# Reading a nanobody interface with an ATP cone domain

The starting design is a 120-residue nanobody (VHH) set against a mostly helical surface of an ATP cone domain-containing protein from Clostridiaceae. Every structure and binding outcome here is predicted by computation, and none is measured.

Target sequence: MKVIKRDGRTQEFDISKIMVSIERSSDDAGNPMTSSDILNVSEDIKNKIWKDFKNKVGYNDIRNIVIEELTNAGFESVSKAYESQ

Starting nanobody: QVQLVESGGGLVQAGGSLRLSCAASGSIFSILSMGWYRQAPGKQREVVATSAIDEPPRYADSVKGRFTISRDNDKNTVDLQMNNLKPEDTADYYCRALVQLSSGNYGLYWGQGTQVTVSS

Structure prediction before any mutation:
């Protein structure tokens, strides 16, 4: 899976960057996510990306999926913290 | 598969200093982030300081300018230098690491904690 950056460049999809961003957003929101929550939501995000996109995914599509998956998992405060970044 | 071992806690007078250390061991391919969290009696656990790959270190507002996080990727350690300690810094301090395992899977691990008590 390739990621299309804001400037039009591409790079390989890396779930670890998303996981760090979620961890930091949870920290900013007062740490409502457990270890399992962070890992499970990250896997759900990866699965959603692979389901909805063939070979390429845009930066904004990833961002929207992260916001949606955090909200759907019940972490609205983390989703808002992530969105404000 | 991964163990985190904290050290350096103890009793110190207000205005004093302590250095906490956390060593990660086990089936580690890479460490994505390491950090310190604390929990005071009757309070929720809160982030103190974190170090992540390709990111500047982050600090809670209450500790900025007093605490310094440092990470050694060769030793898989993270240290917290705590200066000008205050009674409100009294808590159990926990190390946490977000890790990519040698298997390629990910894990998020906690240490058992080390107690810091700051007397007035």

Numbering is sequential along each chain and follows no antibody scheme.

The binder's CDR3 supplies hydrophobic contacts: L98 rests against target M19, V20 and E23, Y106 against I15 and M19, and L108 against S35 and I38. Salt bridges join binder R96 to target E23 and D27, and CDR2's E55 and R58 to target R24 and D28 respectively. CDR1 reaches target S16 and E23, while the framework meets D27 and S35.

Each variant is compared with the parent, the best design so far. Its mutations carry forward only if it beats that parent.

## R58Q+L98R

Q: Is R58Q+L98R predicted to harm or help the complex?

A: It is very harmful, and no reliable pose emerges. Glutamine cannot keep binder R58's salt bridge to target D28, and arginine brings charge to where L98 meets target M19 and V20. Either change could be responsible.

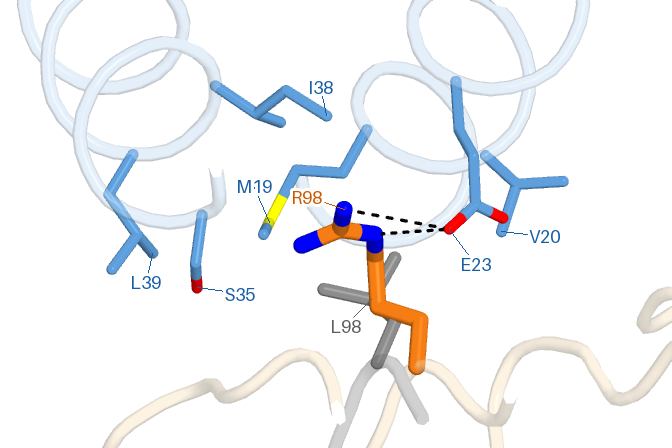
L98R is shown near target M19, V20 and E23, with the old side chain gray, the new one orange and target residues blue. These views use one predicted model apiece and draw its polar contacts as dashes; the text goes by what most predictions agree on, which may be fewer bonds.

## L32F+R96L

Q: Should I prioritize L32F+R96L when choosing binders to make?

A: No, predicted binding falls sharply, leaving the binder's placement uncertain. Leucine lacks the charge that pairs binder R96 with target E23 and D27, a plausible cost. The bulkier CDR1 residue beside target S16 may also matter.

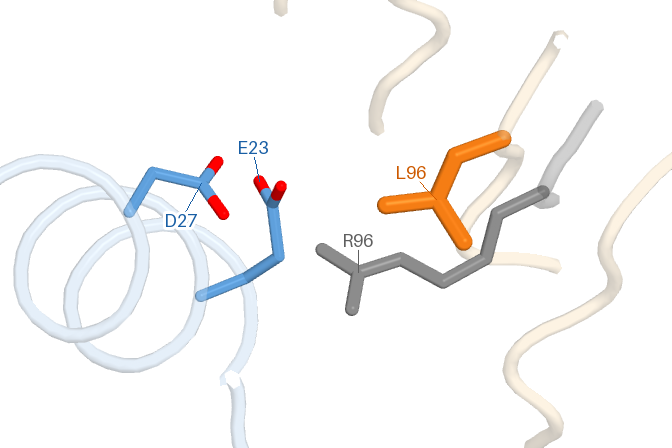
R96L is shown with target E23 and D27.

## L98N+L108S

Q: Plainly, does L98N+L108S help or harm predicted binding?

A: It harms it badly, and no dependable complex is modelled. The two CDR3 leucines cover target M19, V20 and I38 in the parent. Small polar replacements probably cover these greasy side chains poorly.

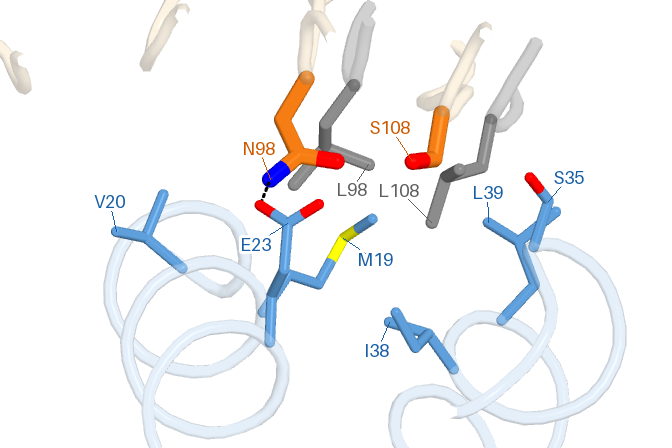
L108S and L98N are shown with target M19, V20, E23, S35, I38 and L39.

## R96Y+Y106M

Q: Would R96Y+Y106M be expected to outcompete the parent?

A: No, it would plausibly lose by a wide margin, and its pose is unresolved. The binder gives up the charge facing target E23 and D27, along with the ring against target I15 and M19. The pair cannot show which matters more.

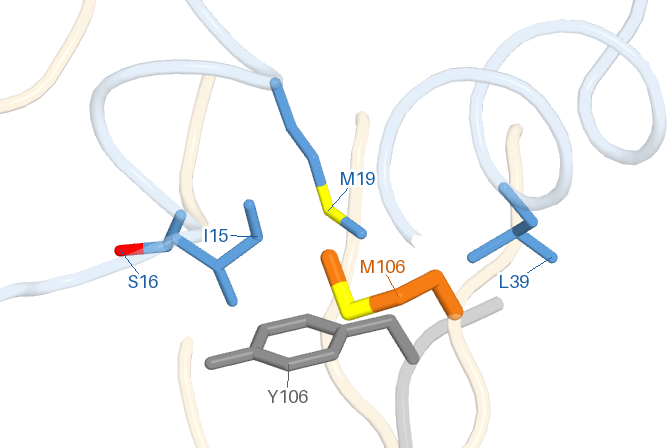
Y106M is shown with target I15, S16, M19 and L39.

## T50Q+R58F

Q: Is T50Q+R58F harmful or helpful to the modelled complex?

A: It is strongly harmful. Binder Q50 hydrogen-bonds to target E23 and R24, improving on threonine's glancing contact, but F58 only grazes target R24 and D28. Binder L98 and L108 also slip off target V20 and I38. The new hydrogen bonds apparently cannot offset these losses and the missing D28 salt bridge.

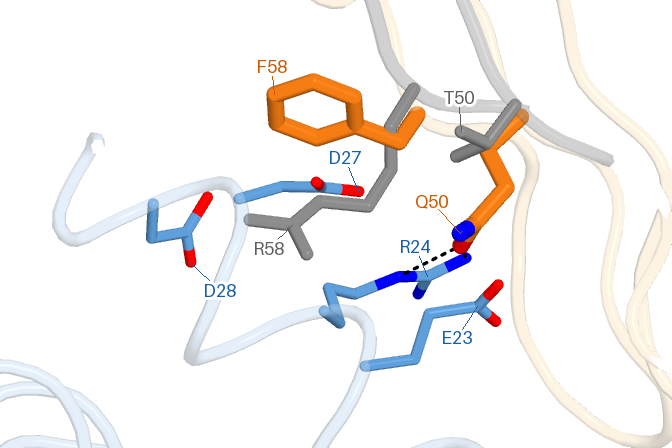
R58F and T50Q are shown with target E23, R24, D27 and D28.

## R58P+L98I

Q: Does R58P+L98I deserve priority?

A: No, expected binding drops steeply. Binder P58 has no lasting target contact, and I98 meets target S16 and M19 in a shifted pose. Binder E55 gains a salt bridge to target K17, but S33 and Y37 lose their hydrogen bonds to target E23 and D27. Losing the D28 pairing may help unseat the binder.

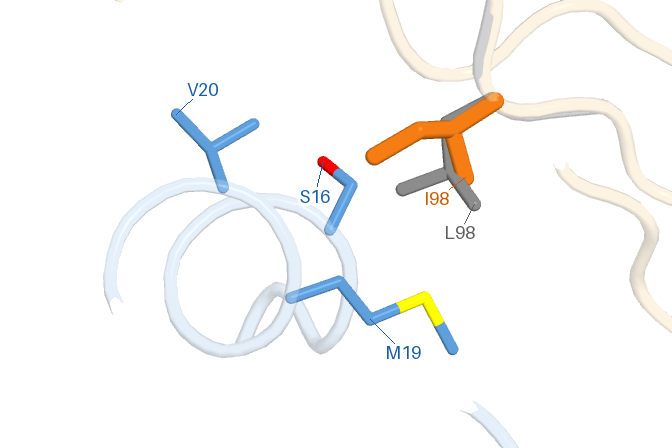
L98I is shown with target S16, M19 and V20, with the old binder laid onto the new pose.

## A52V+L108T

Q: In plain terms, does A52V+L108T help or harm?

A: It does great harm to predicted binding. Binder V52 presses closer to target V20, while T108 hydrogen-bonds to target S35 but gives up I38. Binder E55 and P56 also loosen their hold on target R24, suggesting that the extra bulk at 52 may disturb CDR2.

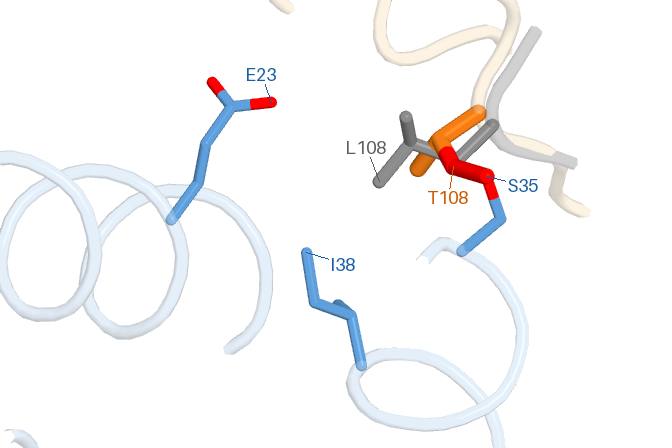
L108T is shown with target E23, S35 and I38.

## E55F+R58K

Q: Would E55F+R58K outcompete the parent in the predictions?

A: Yes, plausibly, and it becomes the parent. Binder F55 trades a salt bridge with target R24 for contact across K17, V20 and R24, whose hydrocarbon portions can suit a ring. Binder K58 keeps the bridge to target D28 without arginine's close approach to the like charge of R24.

Binder T50 also gains a hydrogen bond to target R24, R45 a backbone hydrogen bond to N31, and A52 firmer contact with V20. Either mutation could drive the gain.

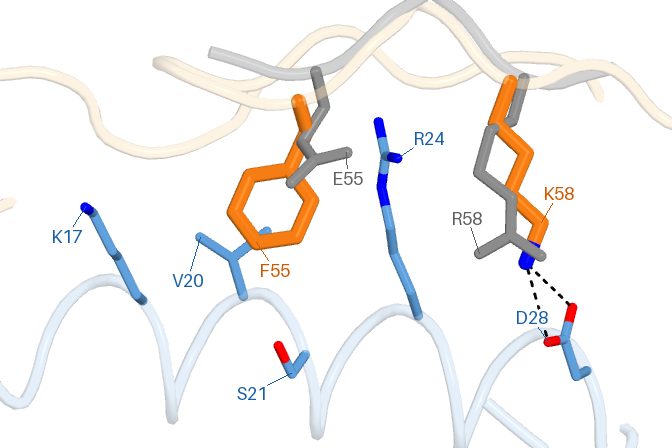
R58K and E55F are shown with target K17, V20, S21, R24 and D28.

## K58R+L98W

Q: Is K58R+L98W predicted to be harmful or helpful?

A: It is severely harmful. Binder R58 keeps its bridge to target D28 but again crowds R24's positive charge. Binder W98 retains target M19 and leaves V20 for S35, I38 and L39. The large ring may displace its neighbours, since binder Y106 loses target I15. The hydrogen bonds from binder R45 and T50 also disappear.

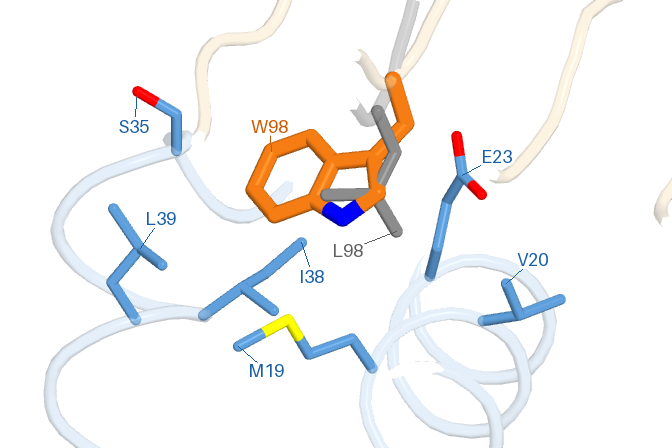
L98W is shown with target M19, V20, E23, S35, I38 and L39.

## S51H+A52G

Q: Should S51H+A52G be high on my list?

A: No, predicted binding falls. Binder H51, like serine, only skims target R24, and glycine removes the methyl group resting on target V20. Binder I53 and F55 pick up target S16 and S21, but R45 and T50 lose their hydrogen bonds. CDR2 may be less well seated.

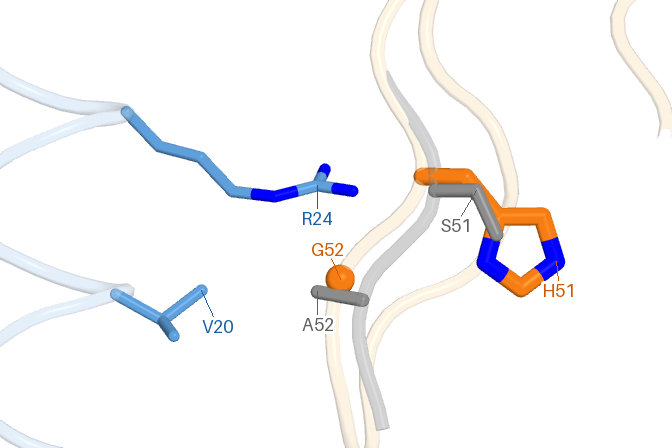
A52G and S51H are shown with target V20 and R24.

## P57Y+L108S

Q: Simply put, does P57Y+L108S help or harm modelled binding?

A: It harms it. Binder Y57 loses proline's faint contact with target R24, and S108 hydrogen-bonds to target S35 but abandons I38. Binder R96 gains a hydrogen bond to the backbone of target M33, while R45 and D54 lose contacts with target N31 and K17. As with threonine, a hydroxyl at 108 seems a poor exchange for hydrophobic reach.

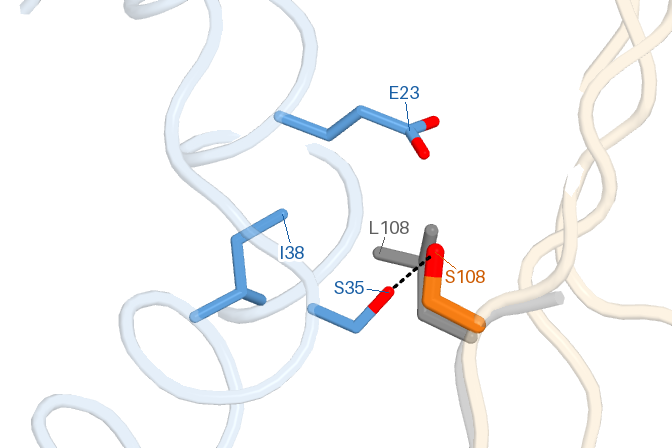
L108S is shown with target E23, S35 and I38.

## S51K+P56V

Q: Would S51K+P56V be expected to beat the parent?

A: No, it would plausibly lose. Binder K51 finds no stable partner, and V56 preserves proline's backbone hydrogen bond to target R24. Nearby, binder T50 loses its bond to R24, K58 approaches that like charge, and D54 loosens from target K17. The cost may lie indirectly in the loop's shape.

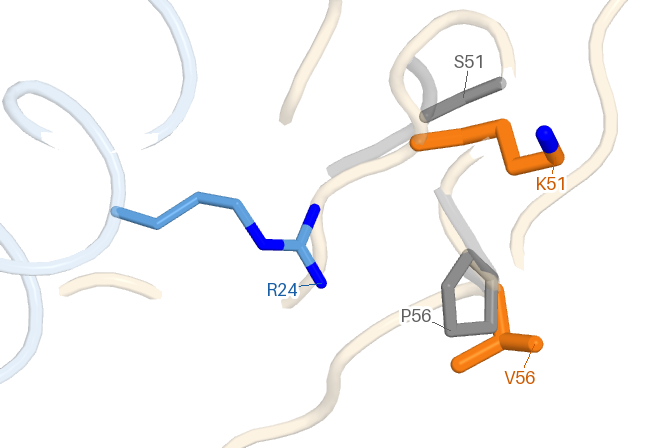
P56V and S51K are shown with target R24.

## P57L+L108F

Q: Is P57L+L108F harmful or helpful to the predicted complex?

A: It is helpful, and both mutations pass into the new parent. Binder F108 keeps target S35 and I38 and extends to E23 and L39. Binder L57 makes no persistent contact, so the ring is the likelier contributor, though it is not tested alone.

Binder R96 exchanges its bridge to target D27 for a hydrogen bond to S35, and S33 releases target E23. Binder I53 and Y106 gain contacts with target K17 and S16 respectively.

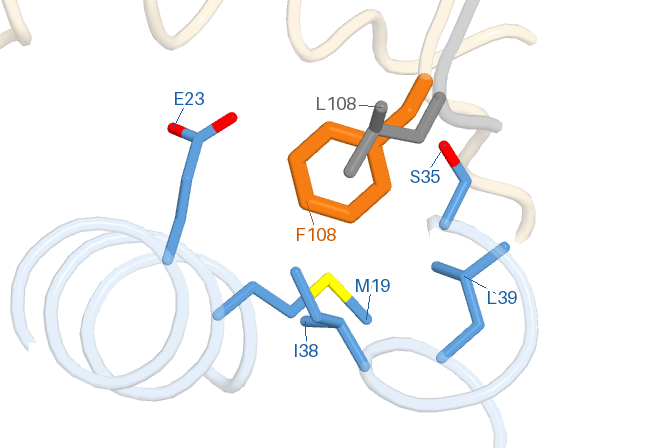
L108F is shown with target M19, E23, S35, I38 and L39.

## S30R+L32P

Q: Should I prioritize S30R+L32P?

A: Yes, predicted binding rises, and this variant takes over as parent. Binder S30 has no regular partner, whereas R30 reaches far enough for a salt bridge to target D14 and a hydrogen bond to S16. Binder P32 keeps leucine's contact with S16 and may stiffen CDR1. Binder L98 also reaches S16, while I53 loses its backbone bond to target K17.

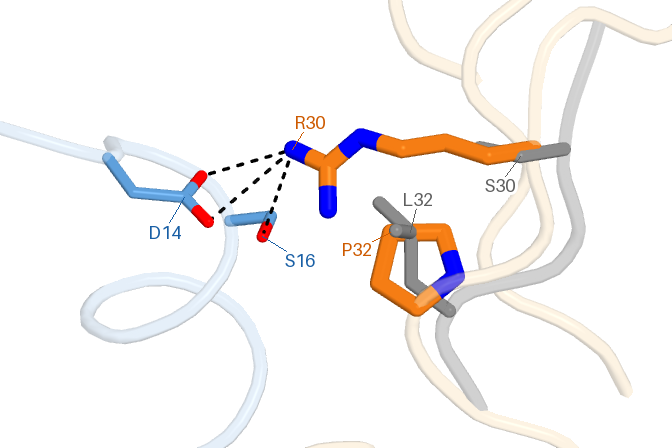
S30R and L32P are shown with target D14 and S16.

## T50G+R96W

Q: Plainly, is T50G+R96W expected to help or harm binding?

A: It harms it. Binder G50 lacks the hydroxyl that bonds to target R24. Binder W96 lies against target E23 but replaces neither arginine's salt bridge there nor its hydrogen bond to S35. Contact alone seems insufficient beside this acidic residue.

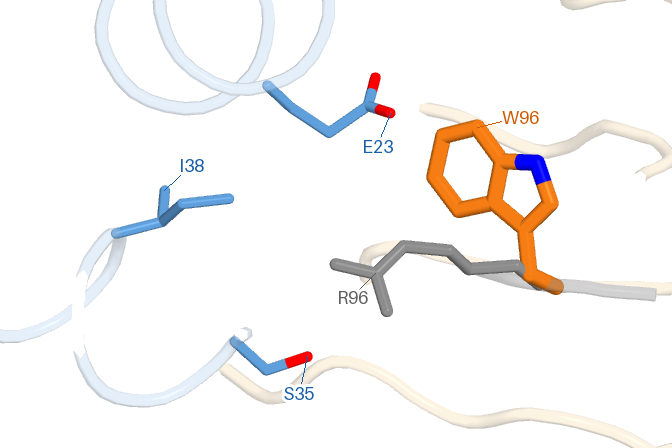
R96W is shown with target E23, S35 and I38.

## T50D+Y106S

Q: Would T50D+Y106S outcompete the parent?

A: No, it is predicted to lose. Binder D50 forms a salt bridge with target R24 but sits near the like charge of E23, which may cancel the benefit. Binder S106 retains target M19 while losing tyrosine's reach to I15 and S16.

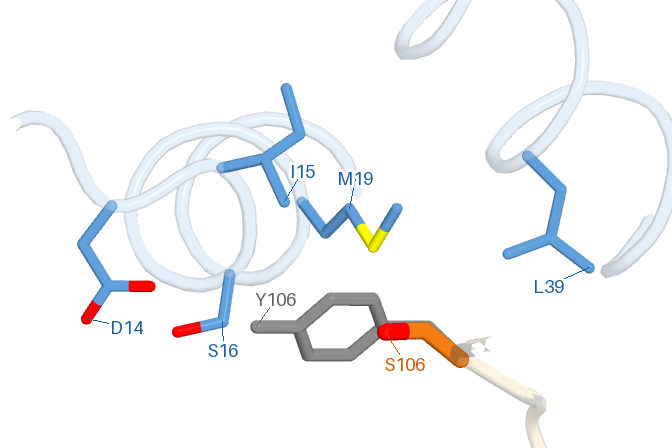
Y106S is shown with target D14, I15, S16, M19 and L39.

## A52D+F108T

Q: Does A52D+F108T harm or help the modelled complex?

A: It harms it. Binder D52 stays against target V20 and pairs with R24, but it too approaches E23's negative charge. Binder T108 keeps only target S35, giving up E23, I38 and L39. The hydrogen bonds from binder T50 and R96 vanish, though S33 regains one to target E23. Repulsion and lost hydrophobic cover may both contribute.

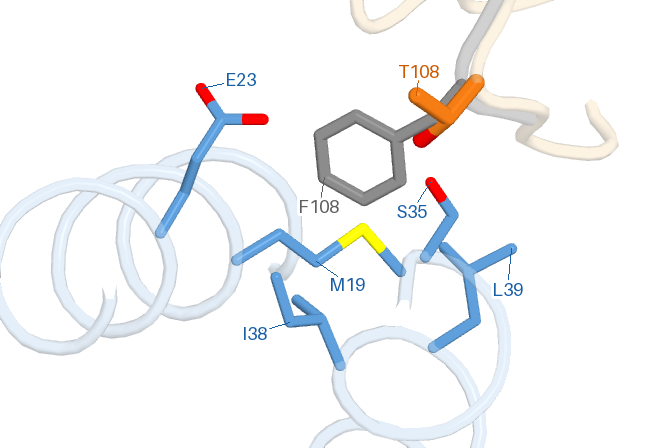
F108T is shown with target M19, E23, S35, I38 and L39.

## F55S+L98V

Q: Is F55S+L98V worth prioritizing?

A: No, computed binding weakens. Binder S55 merely brushes target R24, where the ring spans K17, V20 and R24. Binder V98 loses target S16 and M19 and only grazes V20 and E23. Both seem too short, despite a new backbone hydrogen bond between binder T50 and target R24.

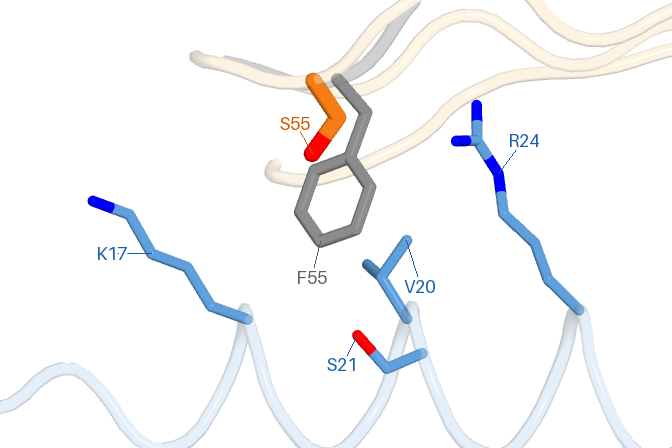
F55S is shown with target K17, V20, S21 and R24.

## D54N+Y106D

Q: Put plainly, does D54N+Y106D help or harm predicted binding?

A: It harms it. Neutral binder N54 loses the salt bridge to target K17, and D106 keeps M19 but leaves I15 and S16. Binder R30 also loses its hydrogen bond to target S16. Both the missing charge pair and the missing ring are plausible costs.

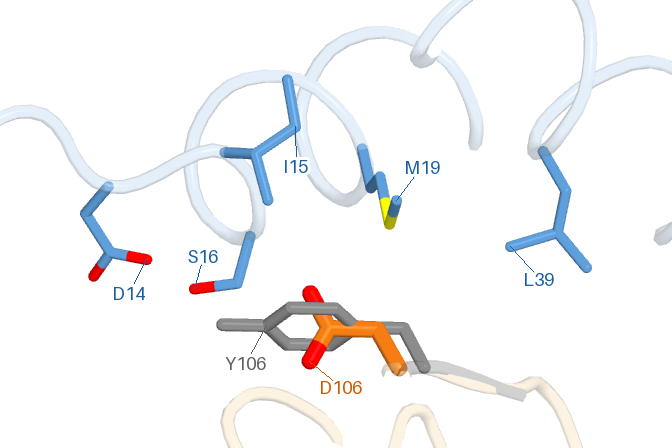
Y106D is shown with target D14, I15, S16, M19 and L39.

## The final design

The best design overall carries S30R+L32P+E55F+P57L+R58K+L108F. It is predicted to bind far better than the start, with a confidently modelled interface.

Final nanobody: QVQLVESGGGLVQAGGSLRLSCAASGSIFRIPSMGWYRQAPGKQREVVATSAIDFPLKYADSVKGRFTISRDNDKNTVDLQMNNLKPEDTADYYCRALVQLSSGNYGFYWGQGTQVTVSS

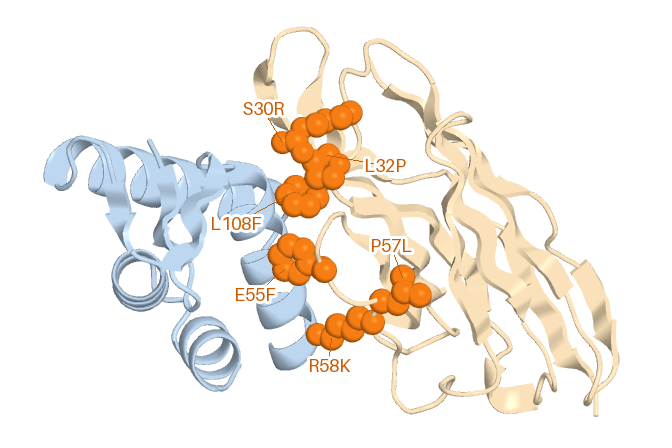
The final complex is shown with the target pale blue, the binder pale orange and side chains that differ from the start as orange spheres.

## What this target wants

Because every variant pairs two mutations, preferences at single positions are inferences.

The predictions favor broad hydrophobic cover. That means binder F55 across target K17, V20 and R24, Y106 over I15, S16 and M19, and F108 reaching I38 and L39. They also favor leucine at binder 98 against target M19, since every replacement tried, even isoleucine, belongs to a losing variant.

Around that cover, they favor matched charges: binder R30 with target D14, D54 with K17, K58 with D28, and R96 with E23. Lysine seems to suit 58 better than arginine beside target R24. Binder T50 and the backbone at 56 hydrogen-bond to R24, A52 fits against target V20, and framework Y37 and V47 meet target D27.

The predictions disfavor removing the positive charge at binder 58 or 96, and putting small polar residues at 55, 106 or 108. They also disfavor aspartate at 50 or 52, where a salt bridge to target R24 comes with repulsion from E23.